The target was 6,7-dimethyl-8-ribityllumazine synthase from Micromonosporaceae: MAGFGDPHLGTVDAAGLKLGIVGSRWHADLVDHMVERAQAAAKACGVDDVIVARVAGSVELPIVAQALAKRCDAVVALGVVIRGETAHFNYVNDAVTAGLTRVSLDEQTPVAHGVLTVESLGQAKDRAGLEDSIEDKGWQATVAVLDAVIAIRDLGKS

The starting design was an 87-residue minibinder: GNEEEISELEEEIRYFEIMLELIREAYEKGLPVAIIRAVFSLFFAFALNSDDPPEVAPKFDNPEAMIEYLEEIIEALKEEKEKKKKQ

Backbone model:
């Protein structure tokens, strides 16, 4: 099976773009940090115009992401879902994935799915961009979504 | 065991089936190819929380190729699930 994504995205020049960030409040310690990482990535890409919104849980992410997509050039949705914390782990993940993808298509606005869907708190910490994490999902999702906006605009100019 | 592996395969199948349905709908509605491609690429980059390490996602110039690729992935996963059920 062919590979997925490019995990080595650097920064991009996204000056003048407006970014929306929506983070869930479950696992606030991690999601707050992921939002901070997304904000740092936006700044590194030259984005000064950022709106941050928070929602109670991951299933609420799509509706607020849609509100942001109507007002922003790109949206990053951030959250943590850990198996065992909900009886409906698969349903929650499917609803979030389908909802965010639908928002992106309906609003024709890139939306990055920065929701960690993991088996344990340790896996979430490994990906949240903490000092000793192995991945920085909030940063990566932000650069990727800004790059997607640029790619769409470049195709419109050709 | 096999029950856990089958459950994980079912999760992956459902994940890709959701994307396939949405990409098909966007294509049928005539959304710009650039939008469809961006959604497709972001899906592979970030929406999958697979235990398999991601490789670079293939780039496609047209939605028909993206749909065919998703169909191939789904079929391969369904065949793997059926093999596990026979063990």
């Amino acid at each position: 099976m062919a590979g997925f994504g490019d995990p080595h995205l650097g920064t991009v020049d996204a000056a003048g773009l407006k970014l929306g960030i929506v983070g869930s409040r479950w696992h606030a310690d991690l999601v707050d940090h992921m939002v901070e990482r997304a904000q740092a990535a936006a700044k590194a890409c030259g984005v000064d115009d950022v709106i941050v919104a928070r929602v109670a849980g991951s299933v609420e992410l799509p509706i607020v992401a849609q509100a942001l997509a109507k007002r922003c050039d790109a949206v990053v949705a951030l959250g943590v879902v850990i198996r065992g914390e909900t009886a409906h782990f698969n349903y929650v993940n499917d609803a979030v994935t389908a909802g965010l993808t639908r928002v992106s298509l309906d609003e024709q606005t890139p939306v990055a799915h920065g929701v960690l869907t993991v088996e344990s708190l340790g896996q979430a910490k490994d990906r949240a961009g903490l000092e000793d994490s192995i991945e920085d999902k909030g940063w990566q999702a932000t650069v990727a979504v800004l790059d997607a906006v640029i790619a769409i605009r470049d195709l419109g100019k050709s | 065991g096999n029950e856990e592996e089958i459950s994980e395969l079912e999760e992956e199948i459902r994940y890709f089936e959701i994307m396939l349905e949405l990409i098909r709908e966007a294509y049928e509605k005539g959304l710009p190819v650039a939008i469809i491609r961006a959604v497709f690429s972001l899906f592979f980059a970030f929406a999958l929380n697979s235990d398999d390490p991601p490789e670079v996602a293939p780039k496609f110039d047209n939605p028909e190729a993206m749909i065919e690729y998703l169909e191939e992935i789904i079929e391969a996963l369904k065949e793997e699930k059926e093999k596990k059920k026979k063990q």

The binder laid two helices against a mostly helical site. Helix 1 ran from the target's Arg83 and Asn90 past Asp94, Thr101 and Arg102 to Leu105. Helix 2 covered a largely nonpolar stretch of the target, including Pro110, Ala141, Ala144, Val145 and Ile152. All structures and outcomes here were computed, and none was measured.

## Variant 1: Ser50 to Asn

With Ser50 to Asn, predicted binding improved over the starting design. The binder's loop serine had no lasting contact, whereas asparagine hydrogen-bonded to the backbone of the target's Thr117. The longer amide probably supplied the reach, though the pose also shifted, so that bond may not be the whole explanation. This became the current lead.

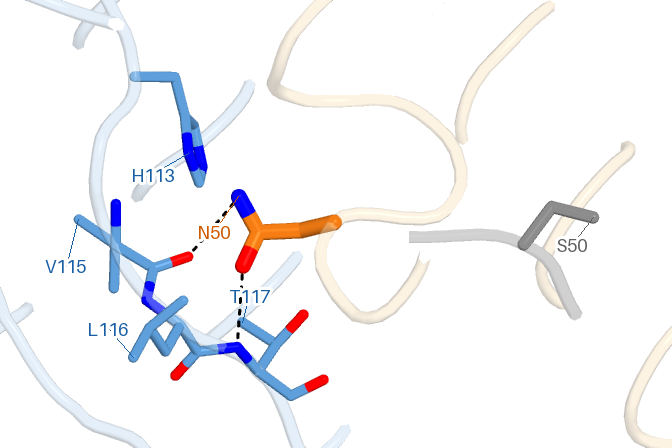
Ser50 to Asn near the target's Val115 and Thr117, with the old binder laid onto the new pose, the old side chain gray, the new one orange and target residues blue. These views use one predicted model apiece and draw its polar contacts as dashes; the description keeps to bonds found in a majority of the models.

## Variant 2: Leu22 to Glu, Asp51 to Gly, Pro54 to Gly

This trio was predicted to bind far more loosely than the current lead. Glu22, on helix 1, formed a salt bridge with the target's Arg102. In the loop, however, position 51 lost its backbone hydrogen bond to the target's Arg127, and position 54 let go of target residues Pro7, His8 and Gln140. The glycines may have made the loop too flexible, but their share of the loss wasn't isolated.

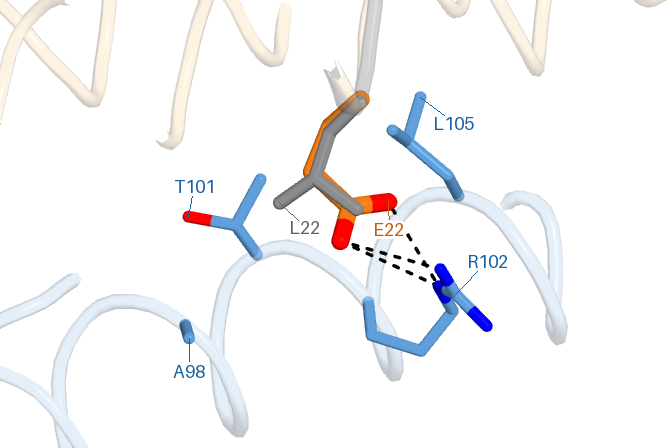
Leu22 to Glu beside the target's Thr101 and Arg102.

## Variant 3: Ile18 to Lys, Leu22 to Phe, Glu55 to Gln

When these mutations went in, predicted affinity held. On helix 1, Lys18 gave up isoleucine's contacts with the target's Asp94 and Ala98, while Phe22 spread beyond the target's Thr101 to Ala98, Arg102 and Leu105. Gln55, in the loop, made no stable contact. A gain and a loss may have cancelled, and none of the mutations was kept.

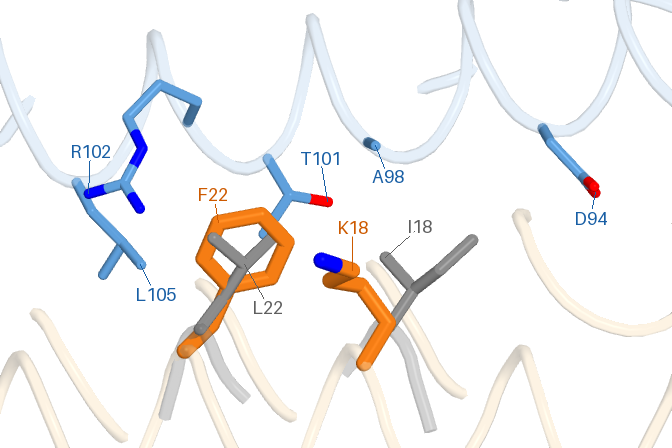
Leu22 to Phe and Ile18 to Lys along the target's Asp94, Ala98, Thr101 and Leu105.

## Variant 4: Tyr15 to Asp, Ala34 to Val, Asp51 to Ser

With these three, modelled binding stayed about level. Asp15 on helix 1 replaced tyrosine's packing against the target's Asp94 with a nearby like charge. Val34 on helix 2 kept the target's Leu155 but lost Ile152, and the backbone hydrogen bond at position 51 moved from the target's Arg127 to Lys137. The set was tolerated but not carried forward.

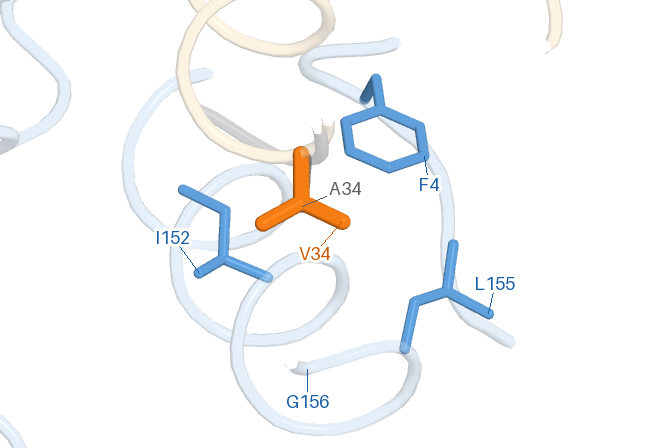
Ala34 to Val near the target's Ile152 and Leu155.

## Variant 5: Ile35 to Met, Ala45 to Met, Phe46 to Asn

For this helix 2 variant, binding was expected to decrease sharply relative to the current lead. Met35 added the target's Pro110, and Met45 traded the target's Pro7 for Ala141 and Ala144. Phe46 had covered target residues Pro7, His113, Gln140, Ala141 and Ala144, of which Asn46 retained only His113. A small polar group on that alanine-rich surface was the likeliest culprit, though it wasn't tested alone.

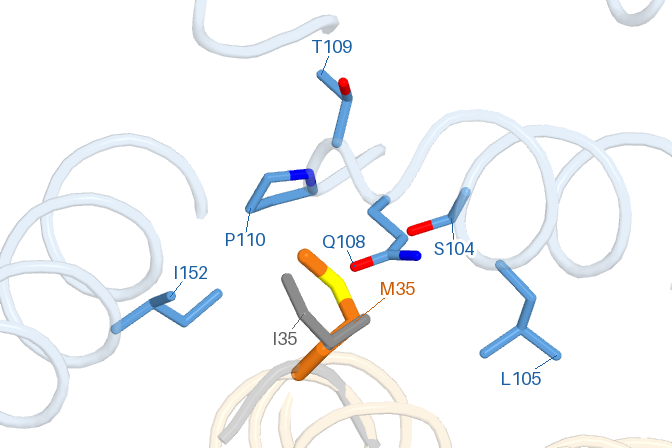
Ile35 to Met beside the target's Gln108, Pro110 and Ile152.

## Variant 6: Leu22 to Glu

On its own, Leu22 to Glu gave looser predicted binding. Glutamate still touched the target's Thr101, reached Leu105 and again paired with Arg102, so the contacts looked richer. Presumably the salt bridge didn't repay the cost of partly burying a charge where leucine had sat. The drop was smaller than in variant 2, suggesting that the glycines had also hurt there.

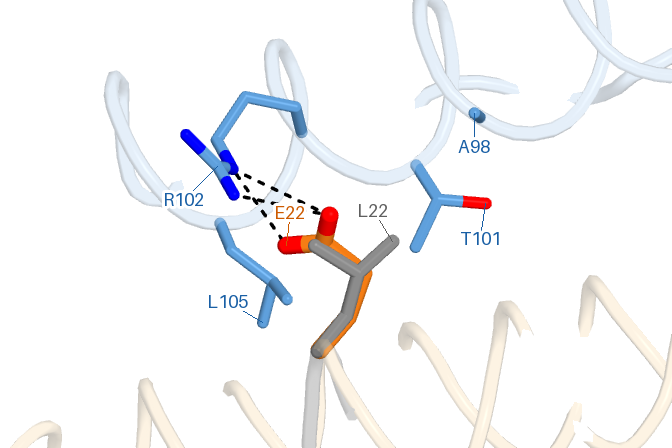
Leu22 to Glu among the target's Ala98, Thr101, Arg102 and Leu105.

## Variant 7: Glu25 to Leu

When leucine replaced Glu25 on helix 1, predicted affinity fell. The glutamate had formed a salt bridge with the target's Arg102, which leucine only grazed. Unlike position 22, this spot apparently suited a negative charge as a partner for the arginine.

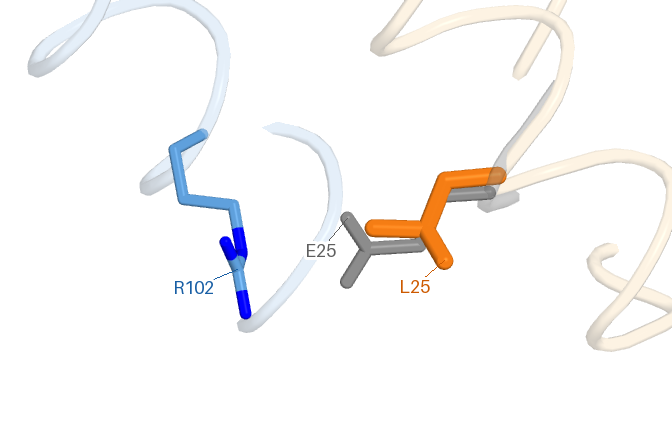
Glu25 to Leu opposite the target's Arg102.

## Variant 8: Glu25 to Lys, Leu42 to His, Asp51 to Glu

With this combination, predicted binding weakened drastically. The binder could not be placed reliably, so there were no new contacts to read. Lys25 put a positive charge where the partner of the target's Arg102 had been, and His42 put a polar ring where leucine had met the target's Pro110, Ala144 and Val145. Either could have hurt, and a contribution from Glu51 couldn't be excluded.

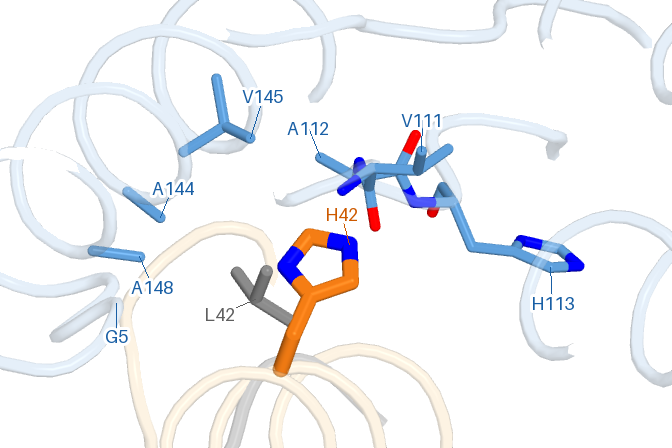
Leu42 to His, laid onto the earlier design's pose, near the target's Ala144, Val145 and Ala148.

## Variant 9: Tyr15 to Lys, Ala45 to Gln

For this pair, binding was expected to increase relative to the current lead. Lys15 lost tyrosine's contact with the target's Asp94 and found no steady replacement. On helix 2, Gln45 kept the target's Pro7 and extended to Gly5. That added reach, or a friendlier charge near the target's aspartate, might explain the gain, but neither mutation was isolated. Both joined Asn50 in the current lead.

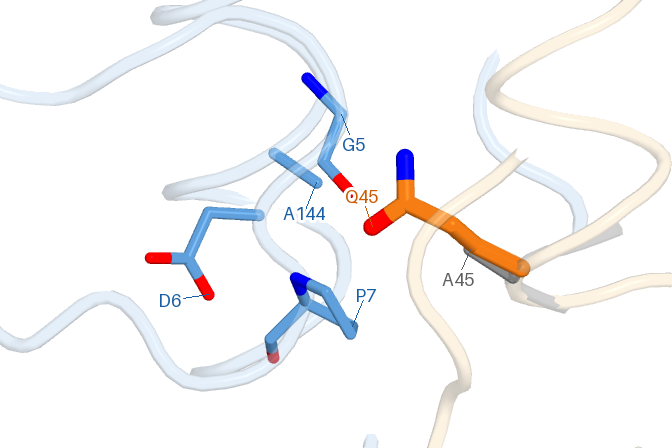
Ala45 to Gln beside the target's Gly5 and Pro7.

## Variant 10: Ser41 to Asn, Leu42 to Gln, Ala57 to Lys

This variant was predicted to bind much more loosely. Asn41 lost serine's contact with the target's Phe4, and loop position 57 had no steady partner before or after. Gln42 hydrogen-bonded to the backbone of the target's Ala144 but gave up leucine's packing against Pro110, Ala144 and Val145. That looked like a poor trade on a greasy surface, although the mutations' effects couldn't be separated.

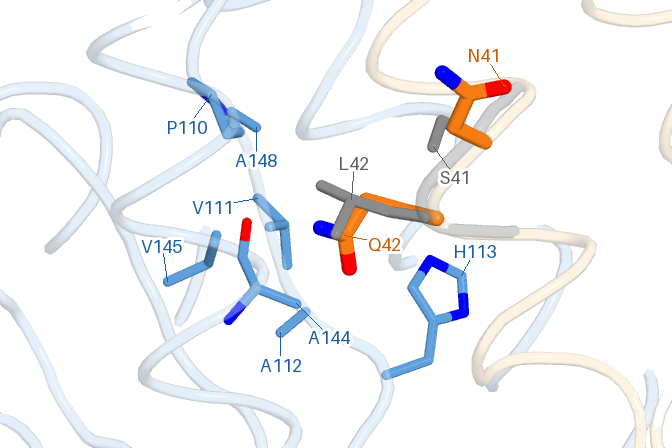
Leu42 to Gln and Ser41 to Asn near the target's Pro110, Ala144 and Val145.

## Variant 11: Leu42 to Phe

When phenylalanine went in at position 42, predicted affinity fell steeply. The ring kept leucine's partners and added the target's Val111 and Ala148. Meanwhile the binder's Ala38 and Ser41 came away from the target's Phe4, and the binder's Phe43 left the target's Thr97. The ring may have been too bulky for helix 2 to seat properly. Being hydrophobic was apparently not enough here.

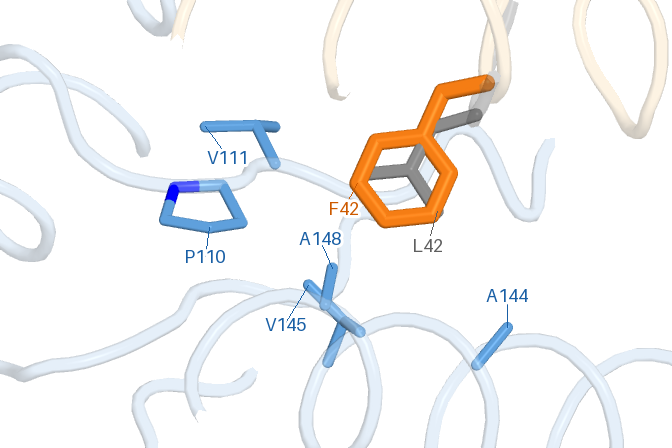
Leu42 to Phe against the target's Pro110, Val111, Ala144, Val145 and Ala148.

## Variant 12: Ser41 to Ala

With Ser41 to Ala, modelled binding held steady, and the current lead stayed. Alanine lost the contact with the target's Phe4, which therefore seemed dispensable. That also pointed more firmly to Gln42 as the problem in variant 10.

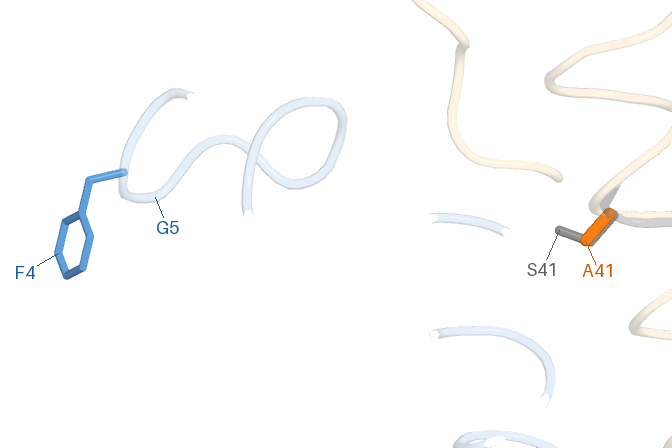
Ser41 to Ala near the target's Phe4 and Gly5.

## Variant 13: Phe46 to Tyr

Once Phe46 became tyrosine, binding was expected to decrease. Phenylalanine had lain against the target's His113, Lys137, Gln140, Ala141 and Ala144, but tyrosine kept only His113, as asparagine had. The hydroxyl probably found no room or partner in this recess and displaced the ring.

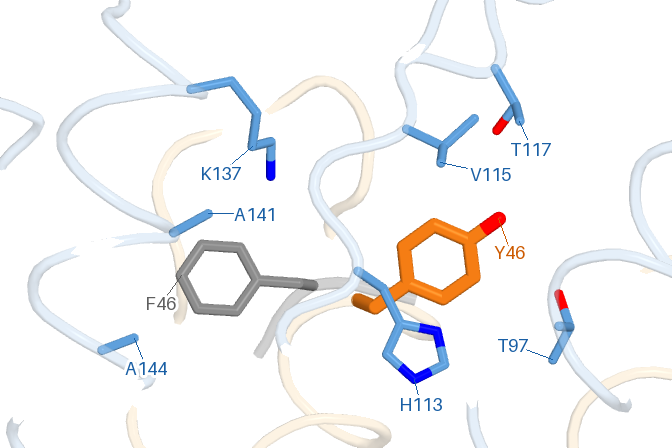
Phe46 to Tyr near the target's His113, Lys137, Ala141 and Ala144.

## Variant 14: Lys29 to Arg, Arg37 to Gln

This pair was predicted to bind much like the current lead. Arg29, at the end of helix 1, gained a salt bridge with the target's Asp106 but stayed close to the like-charged Arg102. Gln37 on helix 2 settled against the target's Phe4, which arginine had only brushed. The new contacts brought no clear benefit, and neither mutation was kept.

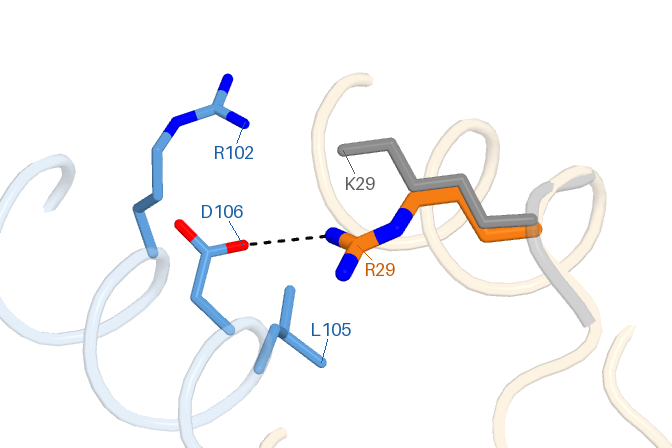
Lys29 to Arg near the target's Arg102 and Asp106.

## Variant 15: Glu55 to Trp

When tryptophan went into this loop position, predicted affinity held. Glutamate had scarcely reached the target's Pro7, and tryptophan found no consistent partner. A large ring seemingly had little to offer this far from the target surface, and it wasn't retained.

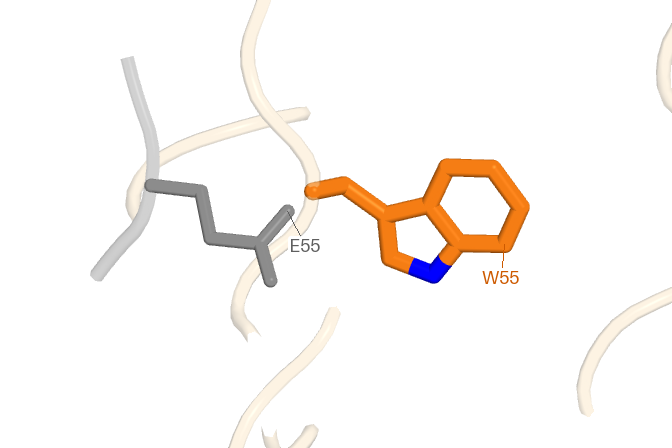
Glu55 to Trp, with the old binder laid onto the new pose and no target residue near enough to draw.

## Variant 16: Leu31 to Lys

With Leu31 to Lys, computed binding stayed about the same, leaving the current lead in place. Leucine, in the turn between the helices, had rested against the target's Leu105 and Gln108, whereas lysine only skimmed those residues and Asp106. Elsewhere, the binder's Asp51 gained a salt bridge with the target's Arg127. Either that compensated or this edge packing mattered little.

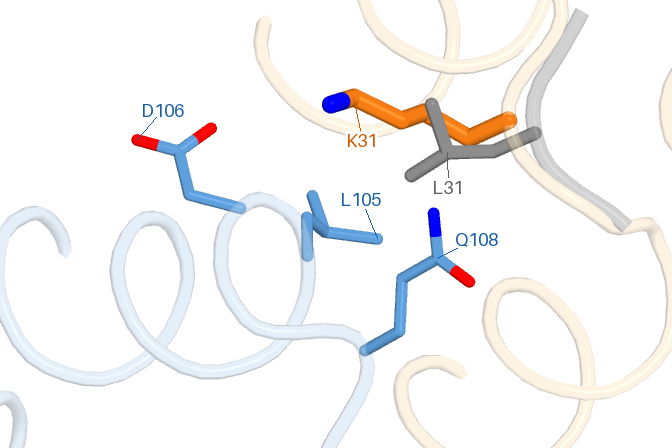
Leu31 to Lys beside the target's Leu105, Asp106 and Gln108.

## Variant 17: Leu22 to Ile

Once Leu22 became isoleucine, binding was expected to decrease. Isoleucine kept the target's Ala98 and Thr101 and added Leu105, so its contacts didn't explain the loss. Branching next to the backbone may have suited this helical position less well.

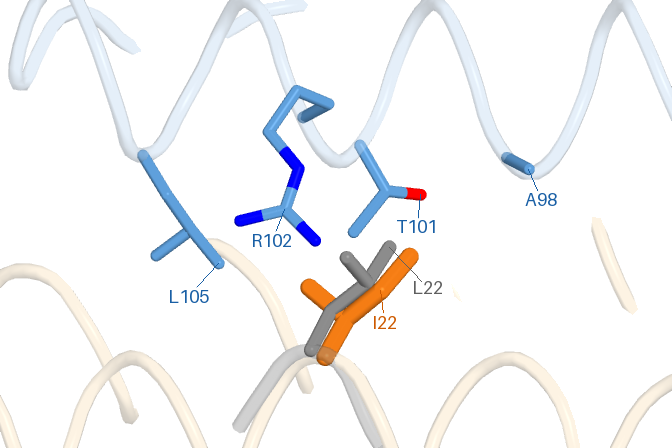
Leu22 to Ile against the target's Ala98, Thr101 and Leu105.

## Variant 18: Lys15 to Gln, Ala34 to Pro, Phe46 to Leu

This variant was predicted to bind more tightly than the current lead. Where lysine had no steady partner, Gln15 hydrogen-bonded to the target's Asp94 and Thr97. Pro34 kept alanine's contacts with the target's Ile152 and Leu155, near the start of helix 2, where proline is usually well tolerated. Leu46 retained the target's Gln140 and Ala141, exchanged His113 and Ala144 for Ala112, and made a backbone hydrogen bond to Lys137. All three were kept, though none could be credited individually.

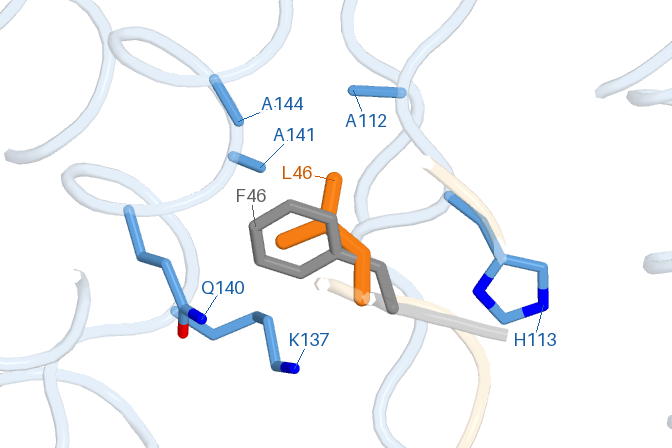
Phe46 to Leu among the target's Ala112, Lys137, Gln140 and Ala141.

## What the predictions favored

Variant 18 was the best overall, with a confidently modelled interface and far better predicted binding than the start. It carried Tyr15 to Gln, Ala34 to Pro, Ala45 to Gln, Phe46 to Leu and Ser50 to Asn. In its model, the hydrogen bond to the target's Thr117 came from the binder's Asn49 rather than Asn50, and Gln45 made a backbone hydrogen bond to the target's Gln140.

The final sequence was: GNEEEISELEEEIRQFEIMLELIREAYEKGLPVPIIRAVFSLFFQLALNNDDPPEVAPKFDNPEAMIEYLEEIIEALKEEKEKKKKQ

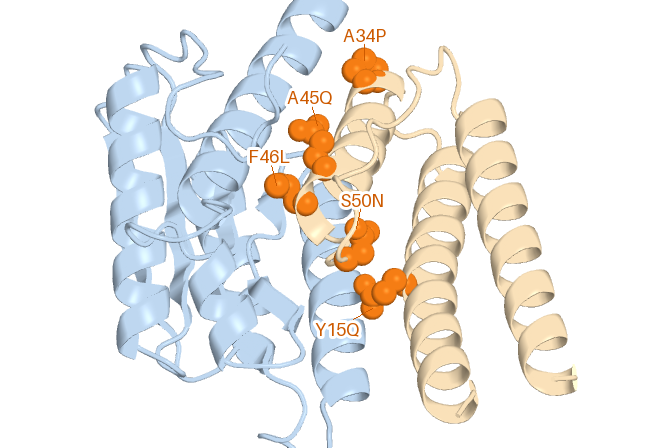
The whole final complex, with the target pale blue, the binder pale orange and side chains that differ from the start as orange spheres.

The predictions favored well-fitting nonpolar side chains at the center of the interface. Binder position 42 did best as leucine against the target's Ala144, Val145 and Ala148. Position 46 suited leucine or phenylalanine by the target's Gln140 and Ala141. Position 22 suited leucine over the target's Ala98 and Thr101, with phenylalanine tolerated in one combination.

Around that core, they favored polar partners: Glu25 for the target's Arg102, asparagine at loop position 50 and, on evidence from combined mutations only, glutamines at 15 and 45. The binder's Glu11 and Arg14, never mutated, paired with the target's Arg83 and Asp94 in the final model. Binder positions 31, 41 and 55 accepted substitutions without benefit.

The choices to avoid were phenylalanine at 42, tyrosine at 46, glutamate or isoleucine at 22, and loss of the acid at 25. Polar residues at 42, asparagine at 46 and glycines at 51 and 54 appeared only in combinations that fared badly. For predicted binding at this site, a side chain's shape and polarity seemed to matter more than how many neighbors it touched.